# Shaping an antibody against an AsnC family protein

The antibody Fv studied here covers a largely helical surface of an AsnC family protein, where tryptophans and aliphatic side chains lie among glutamates and arginines. All structures and binding effects described are computed, not measured.

Target sequence: MSRSSPQGWKAEVATTLRAIQEVRQTCDNTELATVKHARKAGLSWAEIATALGVSRQAVWERWHEIDETLPKNDQWGPSALNDTASAGSAATDSSSA

Starting antibody: VH: QVQLVQSGAEVKKPGASVKVSCKASGYIFTSYGMHWVRQAPGQGLEWMGYILRVGGYTKYAQNFQDRVTMTRDTSISTAYMELSRLRSDDTAVYYCARAYLRGSSGGMSYWGQGTTVTVSS VL: DIVMSQSPSSLSASVGDRVTITCKSSQSLYESEISKYLLAWYQQKPGKSPKLLIYWADKLQSGVPDRFSGSGSGTDFTLTISSLQPEDFATYYCQQLYSGYTFGQGTKLEIK

Predicted starting complex, target first:
């Protein structure tokens, strides 16, 4: 609404764009944590895709790498047990599936 | 235009560490993962690891697992690879490479210019 | 780790030739969640960074000439250049992206 000067207007636009980017990052972080939780709880990519309103292929392409950070019974082999230091400690602390 | 600009050449002695930086521009840094690949003189490409686009999660190649650390500073759109306990066979060009797709299934489409690391007594 | 074997290790061909390079993995690269083979092909010229050509075994990366194509399934994959051009002199690498992201050892293509 207020336009005090060209420099003030440019600064307001830049601040708003920065805030939008921070919200997107927050959404990505929340989605990562939530999808990780869902996978740990045994939800399929199809179930996660339905919840997100996207295709299974889209959600798999976006997030499939987090499975490498999760402990699974048969997937607890060398990558899960031997690589826990390189994966986030939260992944190894959340052992329910 | 997507650009990955790496830090300059390094000369190191055996036993030292090297930290290579990779500054990204031309895209939203947190939307894509970053891989590190090296190439010894006259040799092929060797994948070293990646850092996931969000959350700071990493996966390292088994033969680097105990010596490599990959990190990012998202505030300056910069990725880092640190290799410790260097030996002469670590002499190589080290590349950062951005994933083509948001996940890692589509390979690496944008590469830094490479950083030559020479390890000699 | 999945082992990737390329053949031949080197070859010479003339401009206009059809060239095939093969890559074999020690296990299937099929990802059932997306019904794709997780294999990529790269081109690298001396002193330059690699360039992605093909992903998902047969998908041409944006900006890559359509004389390049990928094919294959299971463990056996092929990169084809339908009509070799002088600028295609390079080393070509396959890479599996199913588990551990390993590269093949490379195929050096020399134009004669």
């Amino acid at each position: 609404m207020s336009r005090s000067s060209p420099q003030g207007w440019k600064a307001e636009v830049a601040t708003t764009l920065r805030a939008i980017q921070e919200v997107r990052q927050t959404c990505d972080n929340t989605e990562l944590a939530t999808v990780k939780h869902a996978r740990k709880a045994g939800l399929s990519w199809a179930e996660i895709a339905t919840a997100l309103g996207v295709s299974r292929q889209a959600v798999w392409e976006r997030w499939h790498e987090i499975d490498e950070t999760l402990p699974k019974n048969d997937q607890w082999g060398p990558s899960a047990l031997n690589d826990t230091a390189s994966a986030g400690s939260a992944a190894t602390d959340s052992s329910s599936a | 235009q997507v650009q990955l600009v790496q830090s300059g050449a390094e000369v190191k002695k055996p036993g030292a560490s090297v930290k290579v930086s990779c500054k990204a521009s031309g895209y939203i840094f947190t939307s894509y993962g970053m891989h590190w690949v090296r190439q010894a003189p006259g040799q092929g490409l060797e994948w070293m690891g990646y850092i996931l686009r969000v959350g700071g999660y990493t996966k390292y190649a088994q033969n680097f697992q105990d010596r490599v650390t990959m990190t990012r500073d998202t505030s300056i759109s910069t990725a880092y690879m640190e290799l410790s306990r260097l030996r002469s066979d670590d002499t190589a060009v080290y590349y950062c490479a951005r994933a083509y797709l948001r996940g890692s299934s589509g390979g690496m489409s944008y590469w830094g210019q490479g950083t030559t690391v020479t390890v000699s007594s | 780790d999945i082992v990737m074997s390329q053949s031949p290790s080197s070859l010479s061909a003339s401009v206009g030739d059809r060239v095939t390079i093969t890559c074999k993995s020690s296990q299937s690269l099929y990802e059932s969640e997306i019904s794709k083979y997780l294999l990529a092909w790269y081109q690298q010229k001396p002193g330059k960074s690699p360039k992605l050509l093909i992903y998902w075994a047969d998908k041409l990366q944006s900006g890559v000439p359509d004389r390049f194509s990928g094919s294959g399934s299971g463990t056996d994959f092929t990169l084809t250049i339908s009509s070799l051009q002088p600028e295609d002199f390079a080393t070509y690498y396959c890479q599996q992206l199913y588990s551990g992201y390993t590269f093949g050892q490379g195929t050096k293509l020399e134009i004669k």

Numbering is sequential along each chain. Initially, heavy-chain loop CDR-H2 lies against target Leu32, Arg62, Trp63, Glu65 and Glu68, CDR-H3 reaches target Glu61, and light-chain CDR-L1 covers target Trp60. Each variant is built on and compared with the reference, the best design so far.

## Variant 1

Problem: What does heavy-chain Ser104Pro with light-chain Glu33Asp + Ser35Asp do?

Solution: It is predicted to be tolerated, ranking about level, so the reference stays. In CDR-H3, proline trades hydrogen bonds to target Glu65 for packing. Light-chain Asp33 replaces a salt bridge to target Arg56 with packing and a backbone hydrogen bond, so gains may offset losses.

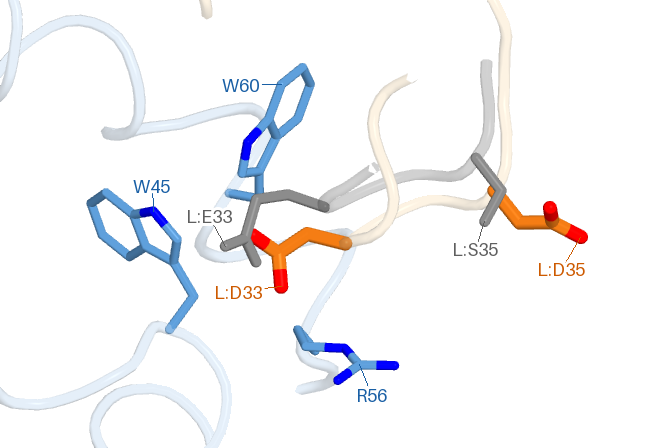
Light-chain Glu33Asp + Ser35Asp (old side chains gray, new orange) with target Trp45, Arg56 and Trp60 (blue). Only one of the repeated predictions is pictured each time, with dashes for its possible hydrogen bonds; the discussion ignores those that don't recur across predictions.

## Variant 2

Problem: How does heavy-chain Tyr57Lys + Arg102Tyr + Gly103Ser fare?

Solution: The combination is predicted to be advantageous and becomes the reference. In CDR-H3, Tyr102 packs against target Glu61 and Arg62, plausibly relieving repulsion between two arginines, while Ser103 adds a hydrogen bond to target His64. In CDR-H2, Lys57 gives up target Leu32 and Lys36 for the oppositely charged Glu68. No substitution can be credited alone.

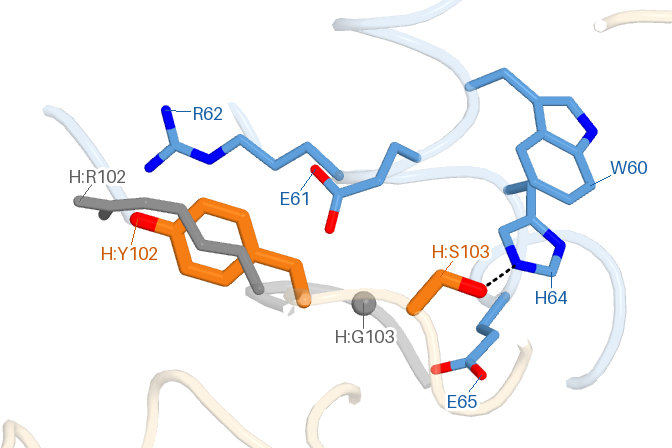
Heavy-chain Arg102Tyr + Gly103Ser with target Glu61, Arg62 and His64.

## Variant 3

Problem: What follows from heavy-chain Lys57Tyr + Leu101Phe + Ser103Gly + Ser104Pro?

Solution: This set is predicted to be damaging, and no reliable pose emerges. The two serines hydrogen-bonded to target Glu61, His64 and Glu65. Proline was tolerated earlier, so suspicion leans toward the reversions or the bulkier heavy-chain Phe101.

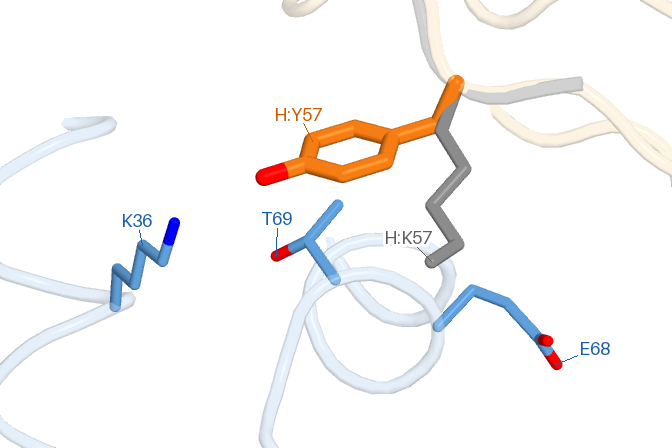
Heavy-chain Lys57Tyr, overlaid on the reference pose, with target Lys36, Glu68 and Thr69.

## Variant 4

Problem: What about heavy-chain Lys57Ser + Tyr102His with light-chain Glu31Leu?

Solution: These are predicted to be severely damaging. The original side chains touched target Glu68, Arg62 and Trp60, respectively. Three loops may lose their fit at once, though the new pose is too uncertain to tell.

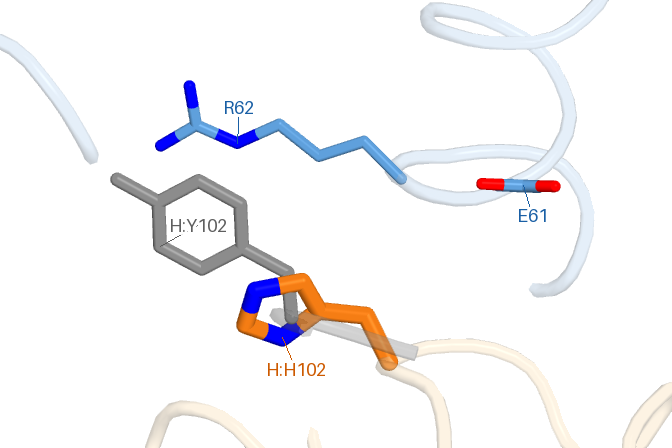
Heavy-chain Tyr102His with target Glu61 and Arg62.

## Variant 5

Problem: How does light-chain Ser32Asn + Ile34Tyr, in CDR-L1, compare?

Solution: The pair is predicted to be severely damaging. The serine had no stable contact, whereas the isoleucine rested against target Gln57 and Trp60. A large ring may not fit there, but no dependable pose confirms this.

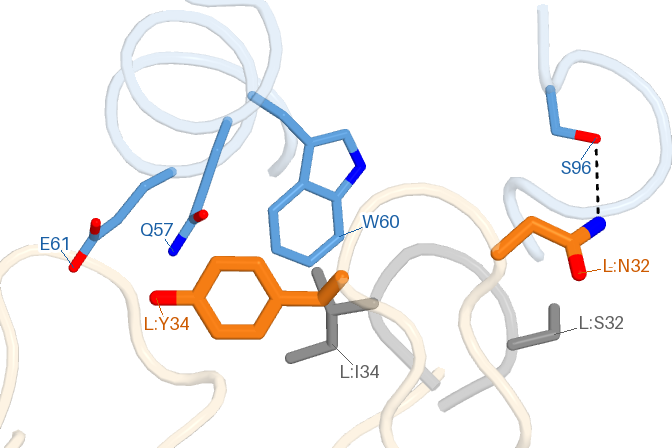
Light-chain Ser32Asn + Ile34Tyr with target Gln57, Trp60 and Glu61.

## Variant 6

Problem: What is the effect of heavy-chain Arg53Gln + Lys59Arg + Tyr102Phe?

Solution: It is predicted to be highly damaging, leaving the pose unresolved. Heavy-chain Arg53 hydrogen-bonded to the backbone of target Arg62 and lay against target Trp63, while the lysine only grazed target Glu68. Losing the arginine's contacts or the tyrosine's hydroxyl could be responsible.

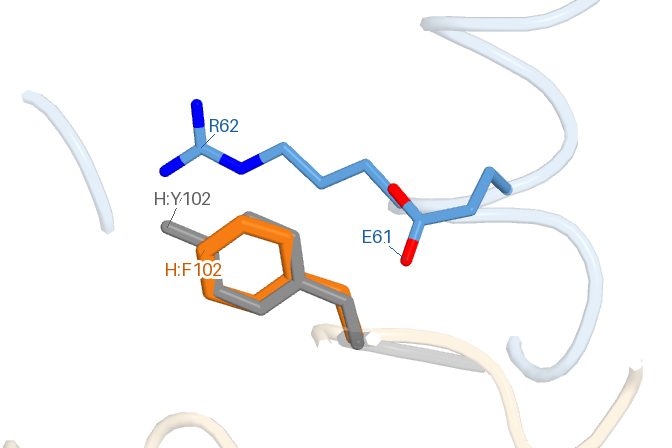
Heavy-chain Tyr102Phe, overlaid on the reference pose, with target Glu61 and Arg62.

## Variant 7

Problem: How does heavy-chain Leu52Ile + Leu101Trp with light-chain Ile34Phe + Leu38Ile perform?

Solution: It is predicted to be severely damaging. The heavy-chain leucines touched target Glu61, Glu65 and Glu68, and light-chain Ile34 touched target Gln57 and Trp60. The new contacts are uncertain, but every replacement is hydrophobic, suggesting that shape and size matter.

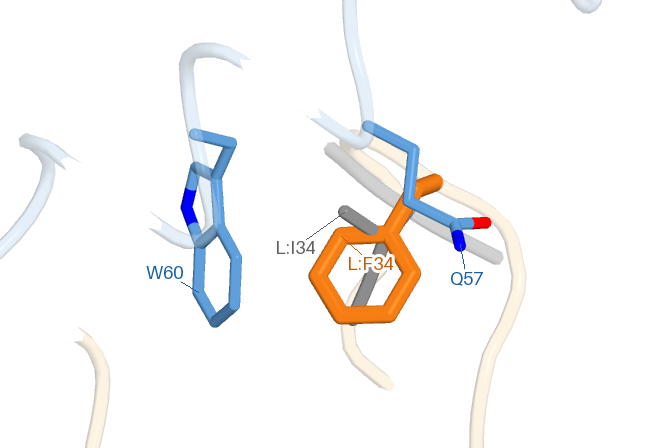
Light-chain Ile34Phe, overlaid on the reference pose, with target Gln57 and Trp60.

## Variant 8

Problem: What does heavy-chain Ile28Thr + Tyr32His + Val54Ile do?

Solution: Predicted to be advantageous, all three are carried forward. In CDR-H2, Ile54 keeps valine's contacts with target Leu32, Ile66 and Thr69 and adds Trp63 and Glu65. Its extra carbon may fill this largely hydrophobic patch better. Neither new CDR-H1 residue makes a lasting contact, although indirect effects are possible.

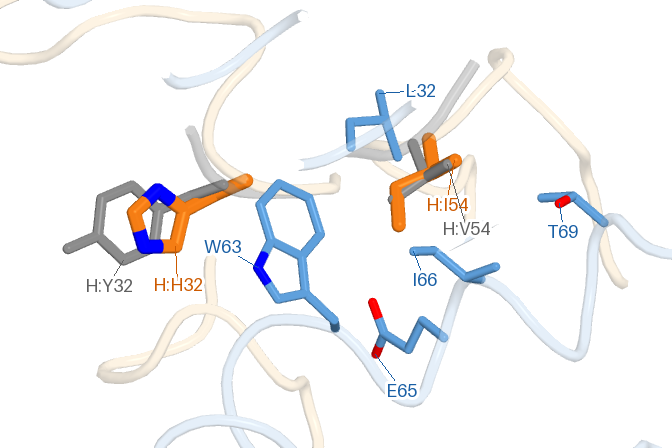
Heavy-chain Tyr32His + Val54Ile with target Leu32, Trp63 and Ile66.

## Variant 9

Problem: What comes of heavy-chain Thr28Arg + Ile54Val + Lys59His with light-chain Glu31Phe?

Solution: The set is predicted to be severely damaging and cannot be placed reliably. It shortens heavy-chain Ile54, removes the lysine now salt-bridged to target Glu68, and replaces a glutamate lying against target Trp60. Any of these could contribute.

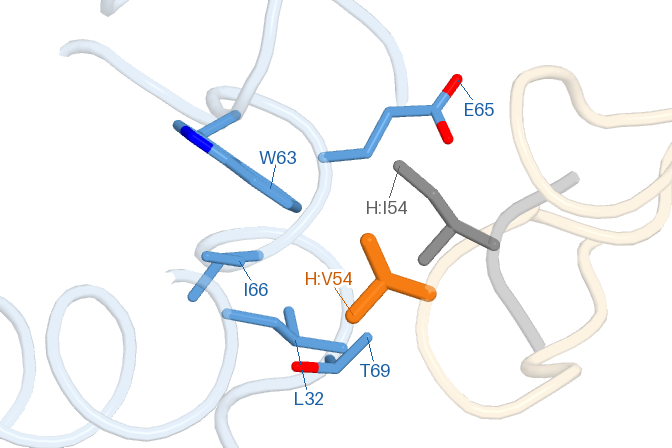
Heavy-chain Ile54Val with target Leu32, Trp63 and Ile66.

## Variant 10

Problem: How does heavy-chain Ile54Thr + Ser105Asp with light-chain Leu38Arg compare?

Solution: It is predicted to be damaging. The aspartate takes over a hydrogen bond to target His64 from heavy-chain Ser103, and the arginine packs against target Trp60. Threonine, however, loses target Glu65 and Thr69, and may be too small and polar for its patch.

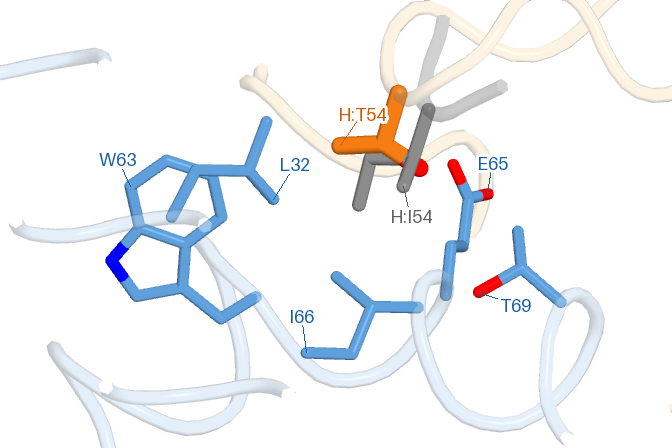
Heavy-chain Ile54Thr with target Leu32, Trp63, Glu65, Ile66 and Thr69.

## Variant 11

Problem: What about heavy-chain Tyr50Trp + Tyr102Arg + Ser104Asp with light-chain Ile34Leu?

Solution: Together they are predicted to be damaging. Arginine returns beside target Arg62, and aspartate sits near target Glu65 without serine's backbone hydrogen bond. These like-charge pairings may outweigh the tryptophan's new packing against target Glu65. The light-chain leucine keeps isoleucine's partners.

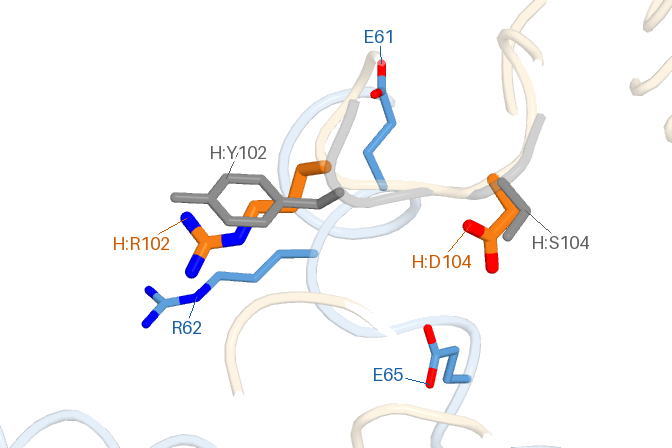
Heavy-chain Tyr102Arg + Ser104Asp, with the reference overlaid on the new pose, beside target Glu61, Arg62 and Glu65.

## Variant 12

Problem: What follows from heavy-chain Lys57Ser + Leu101Tyr with light-chain Glu33Trp?

Solution: This variant is predicted to be highly damaging. The lysine hydrogen-bonded to the backbone of target Glu68, the leucine touched target Glu61, and the glutamate lay against target Trp45 and Trp60. Lost reach or added bulk may explain it, but there is no trustworthy pose.

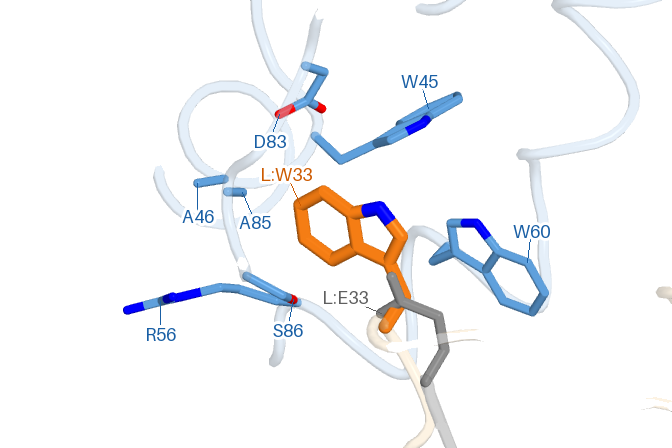
Light-chain Glu33Trp with target Trp45, Arg56 and Trp60.

## Variant 13

Problem: How does heavy-chain Leu52Asn + Tyr100Leu fare?

Solution: The pair is predicted to be advantageous and joins the reference. Direct contacts do not explain why: asparagine only brushes target Glu65 and Glu68, where leucine packed, and heavy-chain position 100 still has no steady partner. The shifted pose may help, as heavy-chain Tyr50 and Ser103 gain hydrogen bonds to target Glu65 and Glu61, respectively, although other contacts lapse.

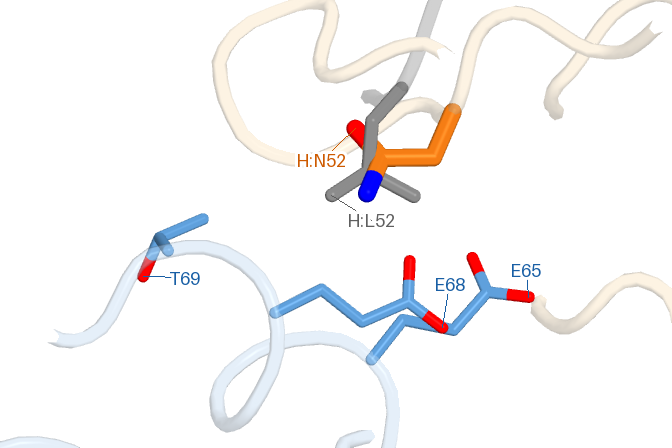
Heavy-chain Leu52Asn with target Glu65, Glu68 and Thr69.

## Variant 14

Problem: What does heavy-chain Arg53Tyr + Ile54Arg with light-chain Ile34Met do?

Solution: It is predicted to be severely damaging. All three original residues packed against target Trp63 or Trp60. Charge probably suits the patch around target Leu32 and Ile66 poorly, though the new arrangement is uncertain.

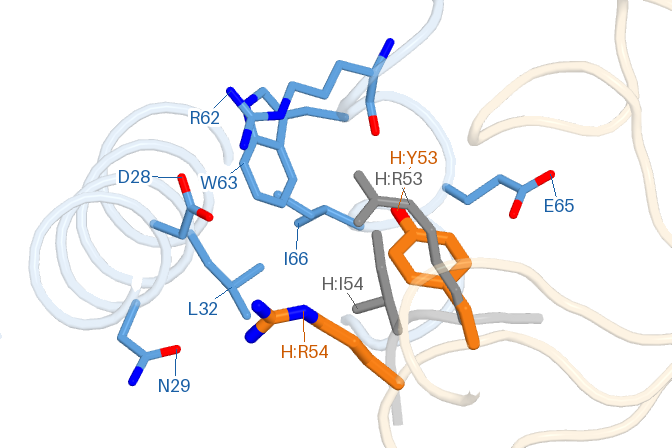
Heavy-chain Arg53Tyr + Ile54Arg, overlaid on the reference pose, with target Leu32, Arg62, Trp63 and Ile66.

## Variant 15

Problem: What about heavy-chain Ser31Asn + Ser109Gly with light-chain Lys36Asn + Tyr101Ser?

Solution: These are predicted to be advantageous and are kept. Only the lysine touched the target, faintly at Gln57, and no replacement makes a stable contact. The benefit may be indirect: the pose shifts, settling light-chain Leu38 against target Trp60.

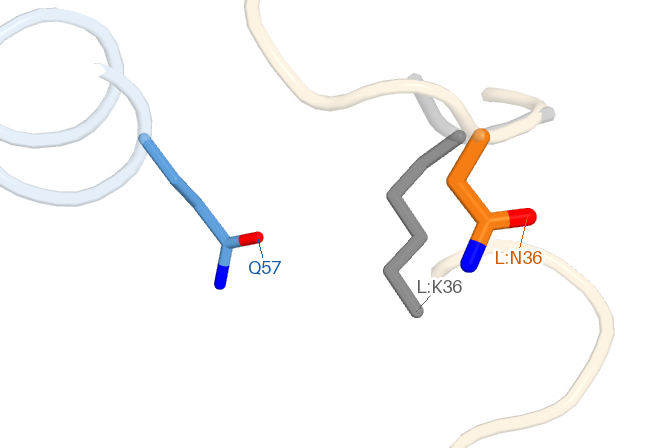
Light-chain Lys36Asn with target Gln57.

## Variant 16

Problem: How does heavy-chain Asn52Ser + Arg53Tyr + Ile54Leu, in CDR-H2, compare?

Solution: The trio is predicted to be damaging. Serine gains a hydrogen bond to target Glu65, and leucine retains isoleucine's partners. Tyrosine keeps the hydrogen bond to the backbone of target Arg62 but loses packing against that residue and Trp63, a plausible cost.

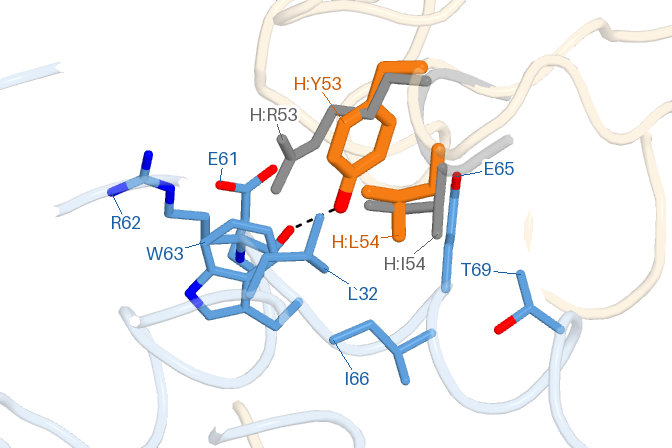
Heavy-chain Arg53Tyr + Ile54Leu with target Leu32, Arg62, Trp63 and Ile66.

## Variant 17

Problem: What comes of heavy-chain Tyr102Thr with light-chain Glu33Arg + Ile34Thr + Leu38Trp?

Solution: The combination is predicted to be severely damaging, with no reliable pose. Light-chain Glu33 formed a salt bridge with target Arg56, so reversing its charge may cause repulsion. The other substitutions may disturb packing against target Trp60, Glu61 and Arg62.

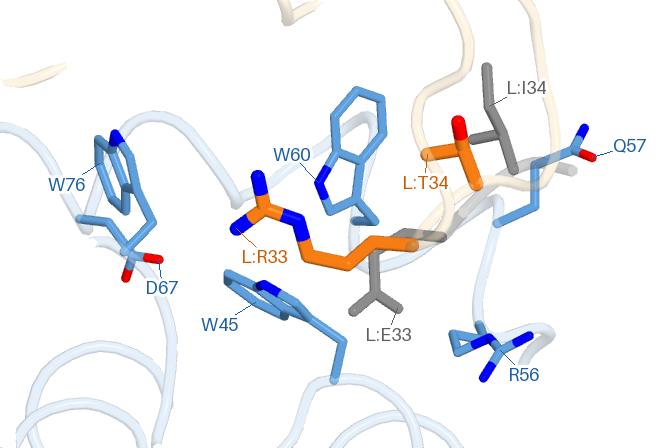
Light-chain Glu33Arg + Ile34Thr, overlaid on the reference pose, with target Trp45, Arg56, Gln57 and Trp60.

## What the predictions favor

Variant 15 is the best design, carrying forward the substitutions of variants 2, 8 and 13. It is predicted to be far better than the start, with moderate confidence in its modelled interface.

Final antibody: VH: QVQLVQSGAEVKKPGASVKVSCKASGYTFTNHGMHWVRQAPGQGLEWMGYINRIGGKTKYAQNFQDRVTMTRDTSISTAYMELSRLRSDDTAVYYCARALLYSSSGGMGYWGQGTTVTVSS VL: DIVMSQSPSSLSASVGDRVTITCKSSQSLYESEISNYLLAWYQQKPGKSPKLLIYWADKLQSGVPDRFSGSGSGTDFTLTISSLQPEDFATYYCQQLYSGSTFGQGTKLEIK

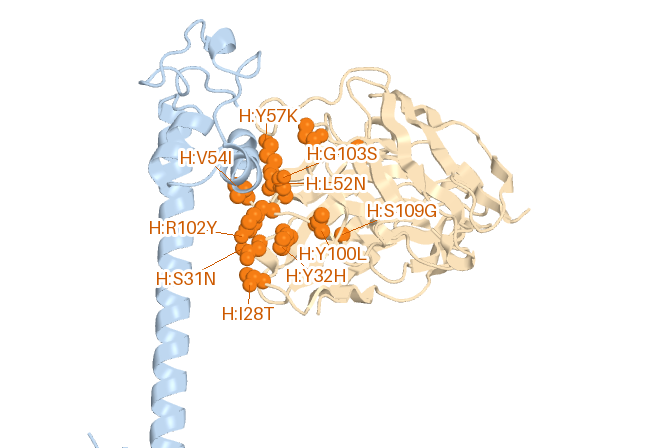
The final complex, with the target pale blue, the antibody pale orange and side chains that differ from the start as orange spheres.

Because substitutions came in groups, preferences at single positions are inferences. In the heavy chain, the predictions favor hydrophobic Ile54 against target Leu32, Trp63 and Ile66, the long Arg53 across target Arg62 and Trp63, and positive Lys57 near target Glu68. Target Glu61 and Glu65 suit uncharged hydrogen-bonding partners, supplied by heavy-chain Tyr50, Tyr102, Ser103 and Ser104, with Leu101 packing alongside.

In the light chain, they favor Glu31, Glu33 and the aliphatic Ile34 and Leu38 around target Trp60, with an acidic side chain at position 33 facing target Arg56.

They argue against aromatics at heavy-chain position 101, polar or charged residues at heavy-chain position 54, and new like charges beside target Arg56, Arg62 or Glu65. They also favor keeping heavy-chain Arg53 and Tyr102 and light-chain Ile34, since every variant replacing one is predicted to be damaging.